The target was cysteine dioxygenase from Phycisphaerae.

Target sequence: MVEEHLDLDGLRAELNRYPDGTPMDVLNGLLQRVQVSCEDVASSISFGDEEYERNPICSGPGWELVCICWRPGQTSPVHDHRGSGCGILVLRGTLTETVFETTSDGPMAKTGSRDLHQGEICASHDDDIHRIENAGEENLVTLHVYTPPLRDVRLFDAATGAVRPLTYDHVTGRPIYSVTG

Starting minibinder sequence: MAKIYLMSIKYAEELGMLAEFYNNLGGGAALPLGGDHILFVSEYDDPDFREMAEEVLRLNEEGKLEEILDYLERFAREHPDKPFTATIYPDSPR

Structure prediction before any mutation:
């Protein structure tokens, strides 16, 4: 009867129902019900000095949960999530999302920008191209749901439209870069 | 097709790839870098791949991952007759 709010165990139980990946409208609805604090994921909170840190929390069939920690000024590359939906919940701080589209002329077009505050969510389809950044003065902590788990990413150079593939190793979570000639 | 790998020695050991590199030298080379990293090049007897290996080593010592990727893409354009796959495992887990 208290299904309007989800803790981490409740979120995992709902995600387990979709072993091939959670539909985005369902994921968005689940994230709106989630009540998770930094204390609930404290063991996964870690910040890097130069770059944001991607800290896995747990995974299951069809999903993974990642805690990402961003000092002021830290930013992701411009990227998509090939084959995976992405849901983000802000646990602390303010997230700035910029959305991009490719063009025929080379430079990518910025098509939207918004701030998300603590408790707010966003969801991205696998082909959506965006950049996440901490443009504020306090630390940013975000909870990410990737469904299915994140494996393939395209990195974009916004100035030129150039694309570089990145794969996350499914065992270690480490990035793998490749060039084929 | 030539194969190039750049990774930490520790990670190569964890993945069982370090033994693979040394067991499959043939015309290739496994080049340790400052005791921390290894560069494997499967066709090291080719002077163009040897030159590529030297530049990748130099850029890696300077910690310049993006410049390594840029250089390899340029090498691919300059040597269309020399197919290769380069795989890079950076140190930072992100």
């Amino acid at each position: 009867m208290v299904e309007e709010h989800l803790d981490l165990d409740g979120l995992r139980a709902e995600l387990n129902r979709y072993p091939d990946g959670t539909p985005m409208d369902v994921l968005n609805g689940l994230l709106q019900r989630v009540q998770v604090s930094c204390e609930d994921v404290a063991s996964s909170i870690s910040f890097g000095d130069e770059e944001y840190e991607r800290n896995p929390i747990c995974s299951g069939p069809g999903w993974e949960l990642v805690c990402i920690c961003w000092r002021p000024g830290q930013t992701s590359p411009v990227h998509d999530h090939r084959g995976s939906g992405c849901g983000i919940l802000v646990l602390r701080g303010t997230l700035t999302e910029t959305v991009f589209e490719t063009t025929s002329d080379g430079p990518m077009a910025k098509t939207g920008s918004r701030d998300l505050h603590q408790g707010e969510i966003c969801a991205s389809h696998d082909d959506d191209i965006h950049r996440i950044e901490n443009a504020g003065e306090e630390n940013l902590v975000t909870l990410h749901v990737y469904t299915p788990p994140l494996r393939d990413v395209r990195l974009f150079d916004a100035a030129t439209g150039a694309v570089r593939p990145l794969t996350y190793d499914h065992v270690t979570g480490r990035p793998i870069y490749s060039v084929t000639g | 097709m030539a194969k190039i790998y750049l990774m930490s020695i520790k990670y190569a050991e964890e993945l069982g790839m370090l033994a693979e590199f040394y067991n499959n030298l043939g015309g290739g080379a496994a080049l340790p870098l400052g005791g921390d990293h290894i560069l494997f090049v499967s066709e090291y007897d080719d002077p163009d791949f040897r030159e590529m290996a030297e530049e990748v080593l130099r850029l890696n010592e300077e910690g310049k991952l993006e410049e390594i990727l840029d250089y390899l893409e340029r090498f691919a354009r300059e040597h269309p007759d020399k197919p290769f796959t380069a795989t890079i495992y950076p140190d930072s887990p992100r």

Every structure and binding outcome here was a prediction from a modeled interface, not a measurement.

The first step changed the binder's F to H at position 84 and T to I at position 85. Predicted affinity fell sharply. In the binder's fourth strand, F84 had rested against target V179 and G181 and formed a backbone hydrogen bond with G181, while T85 had only grazed the target. The variant could not be placed reliably, perhaps because polar histidine suited the valine less well.

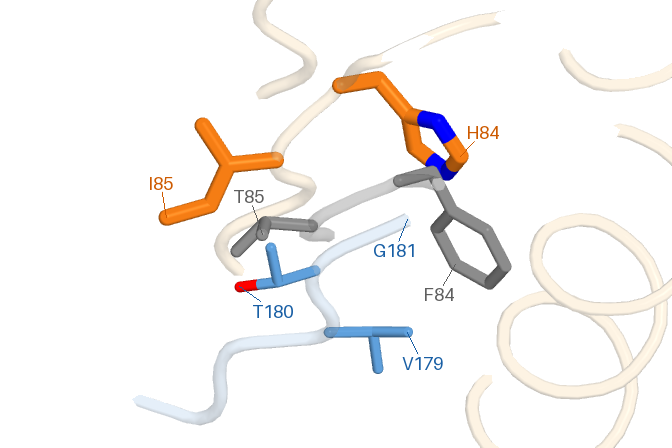
F to H at position 84 and T to I at position 85 near target V179, T180 and G181, with old side chains gray, new ones orange and target residues blue. In every panel, a dashed line is a polar contact in that particular model; only those that persist from model to model count as bonds in the text.

Next came A to W at position 86 and Y to L at position 89. Honestly, the prediction looked like a large setback. Binder A86 had paired its backbone with target V179, and binder Y89 had covered target I176. No dependable pose remained, and tryptophan's bulk may have obstructed the strand pairing.

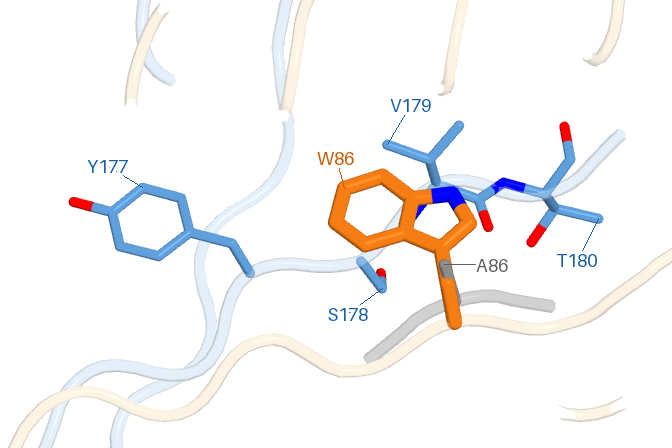
A to W at position 86, overlaid on the earlier pose beside target Y177 to T180.

Changing A to I at position 30 and T to L at position 87 was predicted to be affinity-enhancing. Position 30 made no lasting target contact either way. Binder T87 had only brushed target I176 and Y177, whereas leucine settled against I176 and S178. Added hydrophobic contact was the likely benefit, though the substitutions were not separated. Both entered the parent sequence, the best design so far.

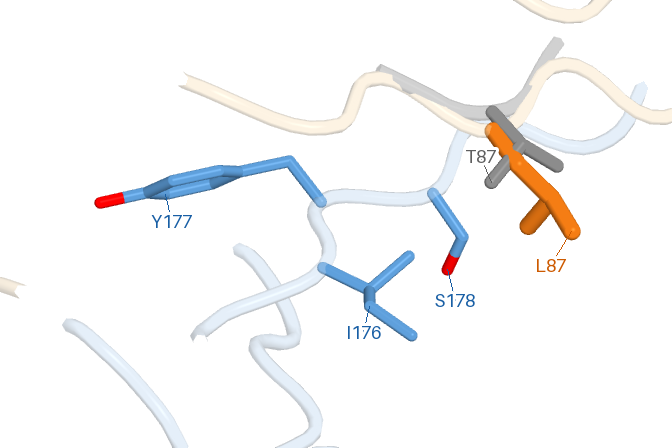
T to L at position 87 beside target I176, Y177 and S178.

With E to F at position 73 and L to Y at position 87, binding was expected to be far weaker than the parent sequence's. E73, in the binder's fourth helix, had formed a salt bridge with target R164 and touched V179. Phenylalanine could not supply that charge, and tyrosine may have fitted poorly over target I176 and S178. The complex was too uncertain to settle the cause.

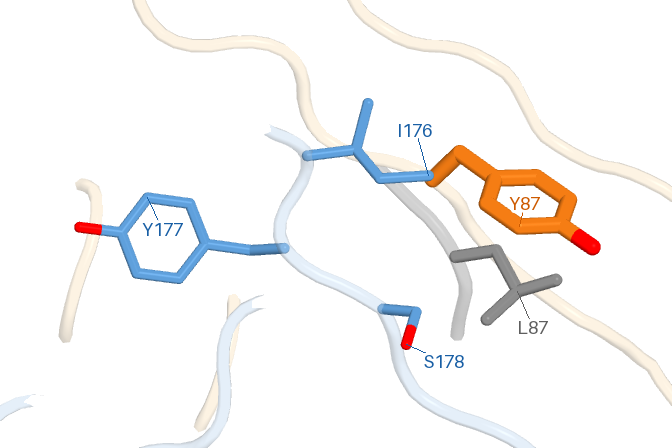
L to Y at position 87 beside target I176, Y177 and S178.

Introduced together, L to D at position 69 and P to W at position 90 severely compromised predicted affinity. Binder L69 had lain against target R164 and Y177, and binder P90 against target P175 and Y177. No reliable pose emerged. A charge on one side of the tyrosine and a bulky ring on another plausibly spoiled its nonpolar surroundings.

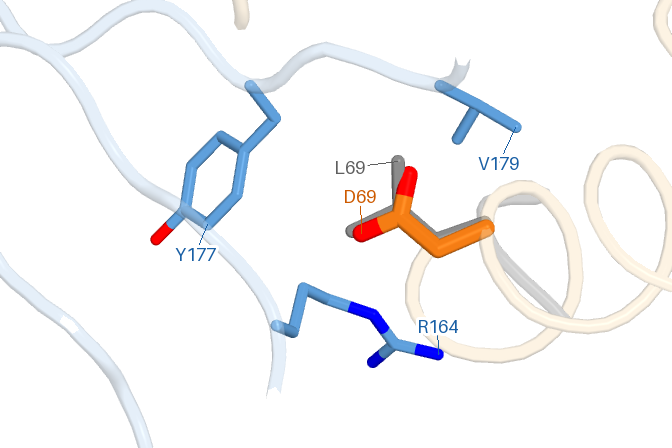
L to D at position 69, overlaid on the earlier pose near target R164, Y177 and V179.

For L to M at position 72 with I to M at position 88, predicted affinity dropped steeply. Binder L72 had contacted target V179, and binder I88 had paired its backbone with target Y177. Methionine retained the same backbone groups, so the lack of a credible pose suggested that branched side-chain shape mattered at one or both sites.

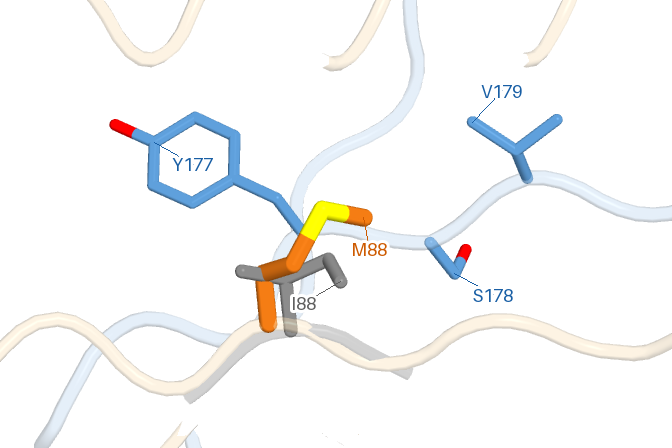
I to M at position 88 beside target Y177, S178 and V179.

The mutant with L to F at position 69 and F to V at position 84 frankly looked much worse in the prediction. Both sites stayed hydrophobic, yet the binder's placement became uncertain. Phenylalanine may have crowded target R164 and Y177, or valine may have covered too little of target V179.

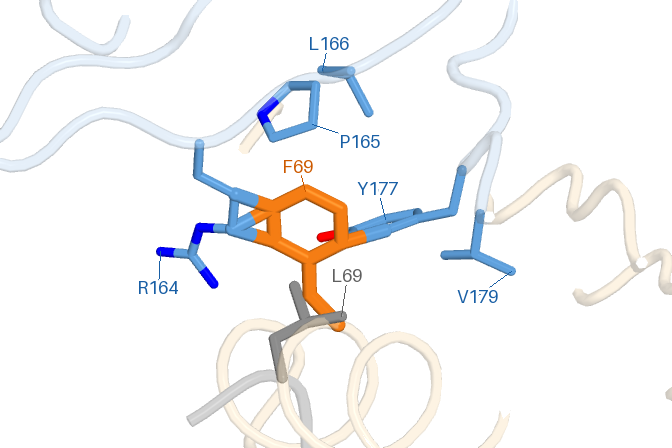
L to F at position 69 near target R164, Y177 and V179.

The computed verdict on F to M at position 84 with A to M at position 86 was strongly affinity-reducing. The original residues had hydrogen-bonded to the target backbone at G181 and V179, respectively. Losing the ring or enlarging the alanine could have disturbed that pairing, but there was no trustworthy pose to show it.

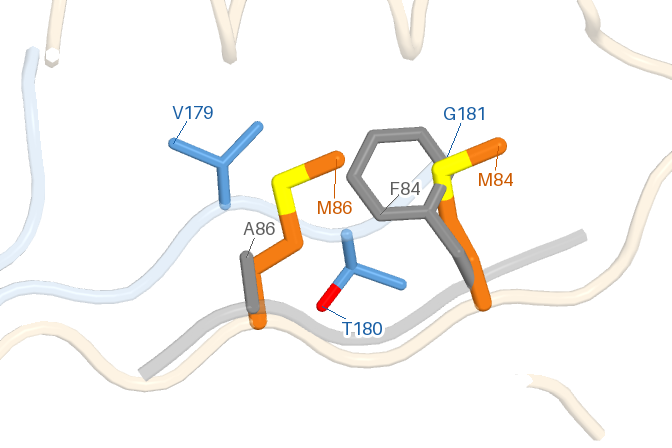
F to M at position 84 and A to M at position 86, overlaid on the earlier pose near target V179 to G181.

The following step, E to S at position 43 and L to T at position 87, was expected to weaken binding relative to the parent sequence. Binder position 43 stayed off the interface. Threonine merely skimmed target I176 and S178, where leucine had packed, and binder R94 lost contact with target E51. This strengthened the case for leucine at 87.

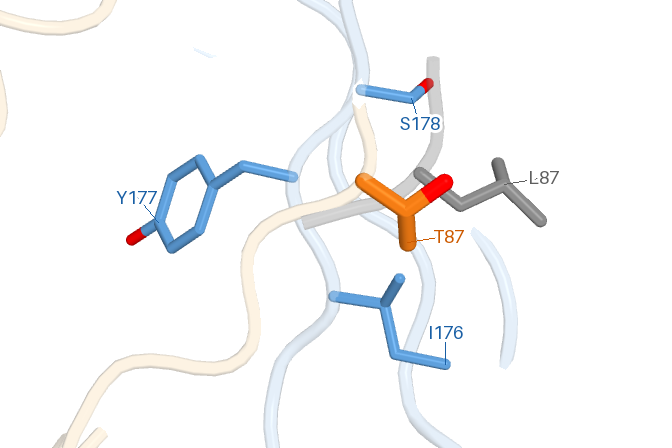
L to T at position 87 beside target I176, Y177 and S178.

Putting L to P at position 65 and E to K at position 66 into the binder compromised its modeled affinity. Proline gave up leucine's contact with target Y177 and may have strained the helix. Lysine brought a positive charge close to target R164, which the glutamate had lightly touched, so repulsion probably contributed.

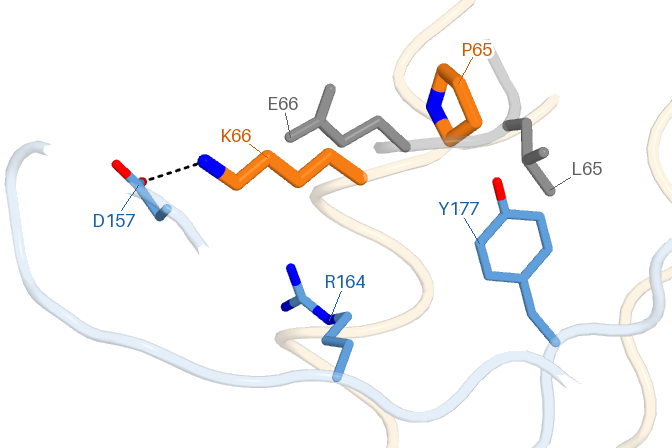
L to P at position 65 and E to K at position 66 near target D157, R164 and Y177.

With P to K at position 83 and R to F at position 94, predicted affinity went up. Binder position 83 still only grazed target G181. At the binder's tip, F94 kept arginine's contacts with target E51 and Y52, reached P77, and hydrogen-bonded through its backbone to Y177. Binder P93 also gained contacts with target E51 and Y52 and a backbone hydrogen bond to Y168. An aromatic ring seemed to suit this patch of tyrosine and proline. Both substitutions were carried forward.

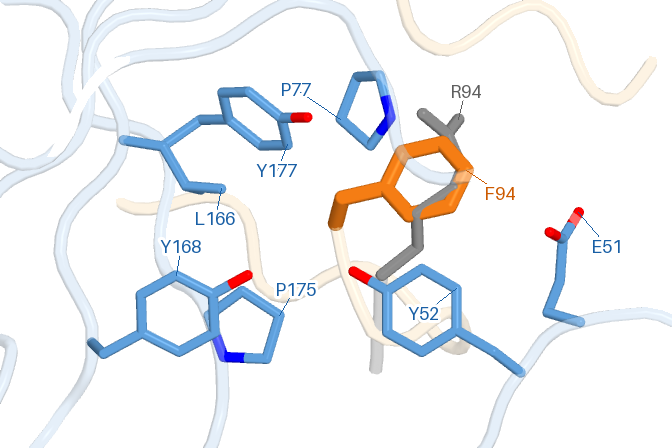
R to F at position 94, with the old binder overlaid on the new pose, near target E51, Y52, P77 and Y177.

Then came E to Y at position 73 and F to K at position 84. Honestly, this looked like a major loss of predicted affinity. It removed the acid that had paired with target R164 and the ring that had spanned target V179 to G181. Either loss could have explained why no convincing complex formed.

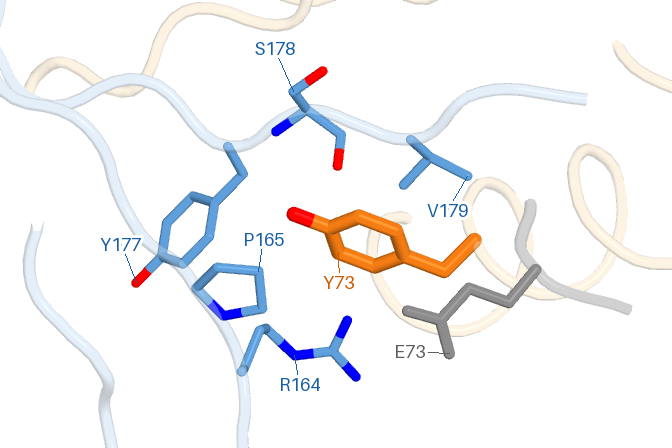
E to Y at position 73, overlaid on the earlier pose near target R164 and V179.

Changing L to T at position 87 and F to R at position 94 was labeled affinity-reducing in the prediction. Threonine made only glancing contact with target I176 and Y177, and arginine held no stable contact. Binder E66 also lost a salt bridge with target R164, and binder F84 and T85 lost their packing against target T180. Added contact between binder Y11 and target T172 evidently did not compensate.

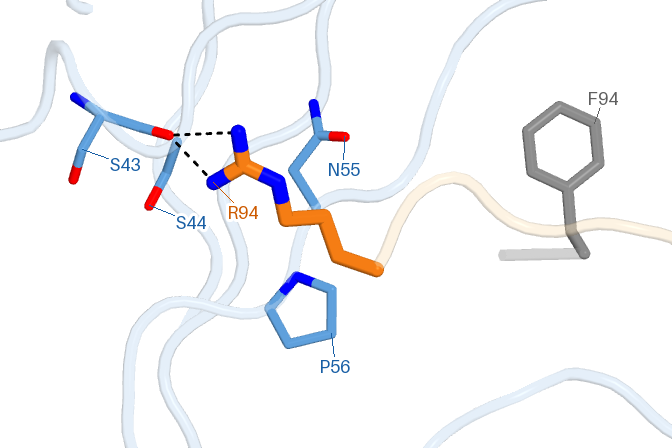
F to R at position 94, with the old binder overlaid on the new pose, near target S43, S44, N55 and P56.

The variant with Y to L at position 11 and G to E at position 27 was expected to bind more strongly than the parent sequence. In the binder's first helix, leucine stayed against target R174 but gave up tyrosine's hydrogen bond to T172. Binder E66 gained packing against target R164, while position 27 remained off the interface. These contacts did not clearly explain the gain, though replacing glycine may have steadied the second helix. This variant became the parent sequence.

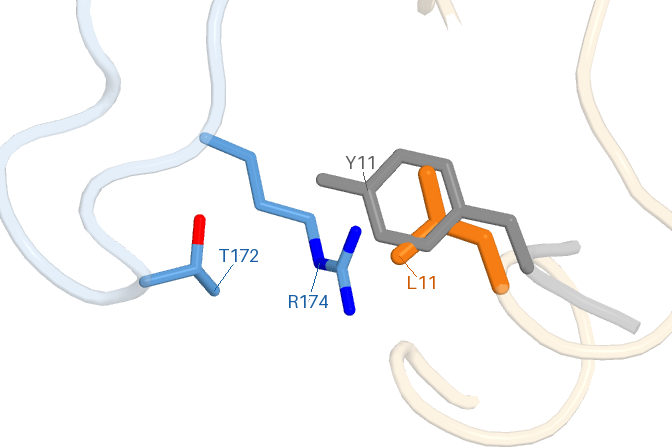
Y to L at position 11 beside target T172 and R174.

Once introduced, G to P at position 26 and H to N at position 37 left predicted affinity badly compromised. Neither site engaged the target before or after, but binder E14 lost a salt bridge with target R174, and binder E66 its packing against target R164. Proline in the second helix may have distorted the fold.

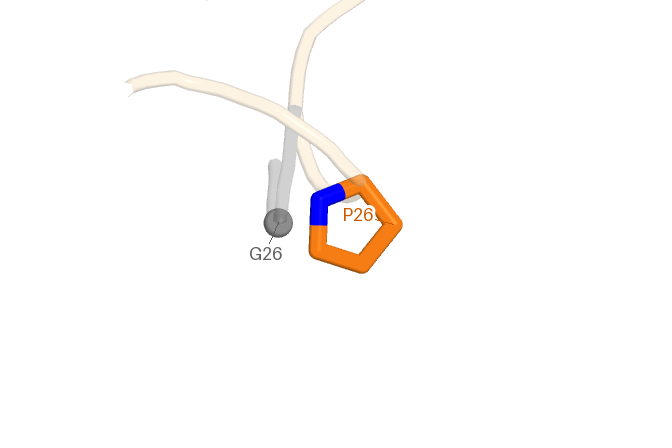
G to P at position 26, with the old binder overlaid on the new pose and no target residue close enough to draw.

After E to D at position 14 and A to S at position 86, predicted affinity fell a long way. The shorter aspartate lost the salt bridge to target R174, and binder E66 disengaged from target R164. Serine kept the backbone pairing with target V179 and added a hydrogen bond to it, while binder F94 traded target E51 for L155 and L166. The lost charge pairs plausibly outweighed these additions.

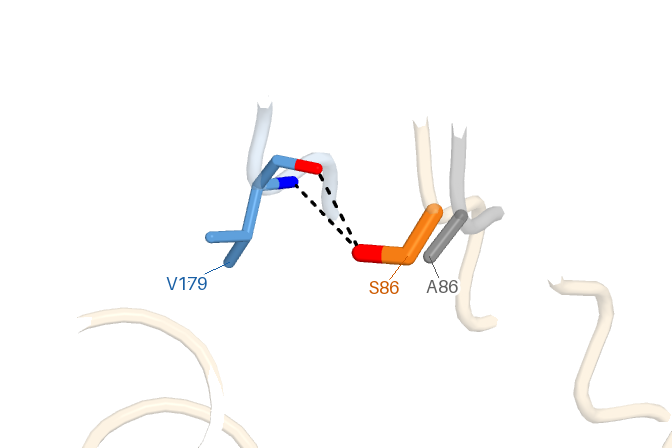
A to S at position 86 beside target V179.

The mutant with K to I at position 83 and P to T at position 90 frankly looked far poorer in modeled binding. Position 83 remained marginal. Binder T90 kept proline's contacts with target P175 and Y177 and added a backbone hydrogen bond to P175. However, binder D91 replaced E14 as the partner of target R174, and binder E66 lost its hold on target R164. Proline's rigidity may have helped keep those charges aligned.

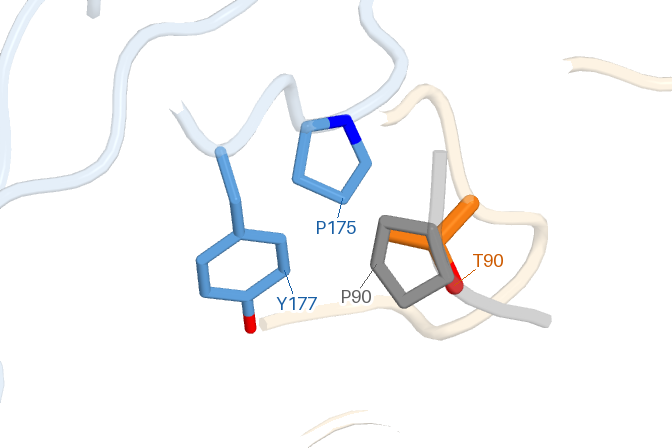
P to T at position 90 beside target P175 and Y177.

The best design carried L11, E27, I30, K83, L87 and F94, and was predicted to bind far better than the start, with a confidently modeled interface.

Final sequence: MAKIYLMSIKLAEELGMLAEFYNNLGEGAILPLGGDHILFVSEYDDPDFREMAEEVLRLNEEGKLEEILDYLERFAREHPDKKFTALIYPDSPF

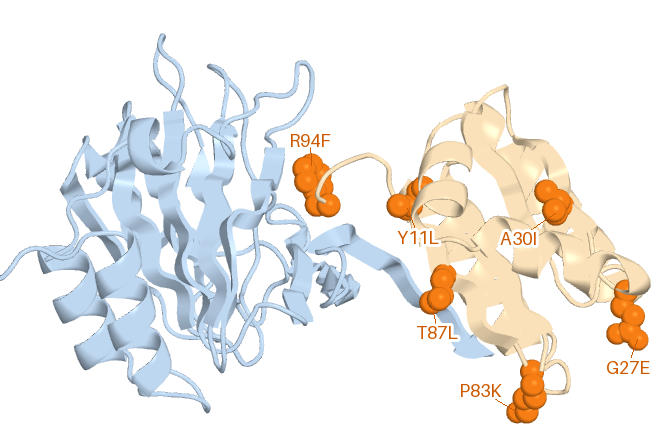
The final complex, with the target pale blue, the binder pale orange and side chains that differ from the start as orange spheres.

The predictions favored a binder strand paired through positions 84, 86 and 88 with the backbone of target G181, V179 and Y177. Its preferred side chains were aromatic F84, small A86 and branched I88, with L87 and Y89 over target I176. Binder L65, L69, L72 and P90 supplied nonpolar packing around target Y177 and V179, while P93 and aromatic F94 covered the patch at target E51 and Y52. The target's arginines called for acids: binder E66, D70 and E73 for R164, and E14, alongside nonpolar L11, for R174.

Because substitutions came in pairs, these individual preferences remained inferences. The predictions disfavored variants that replaced F84 or P90, enlarged A86, reshaped the helix leucines, removed or shortened those acids, or put proline into a helix, even in the cases that gained a hydrogen bond.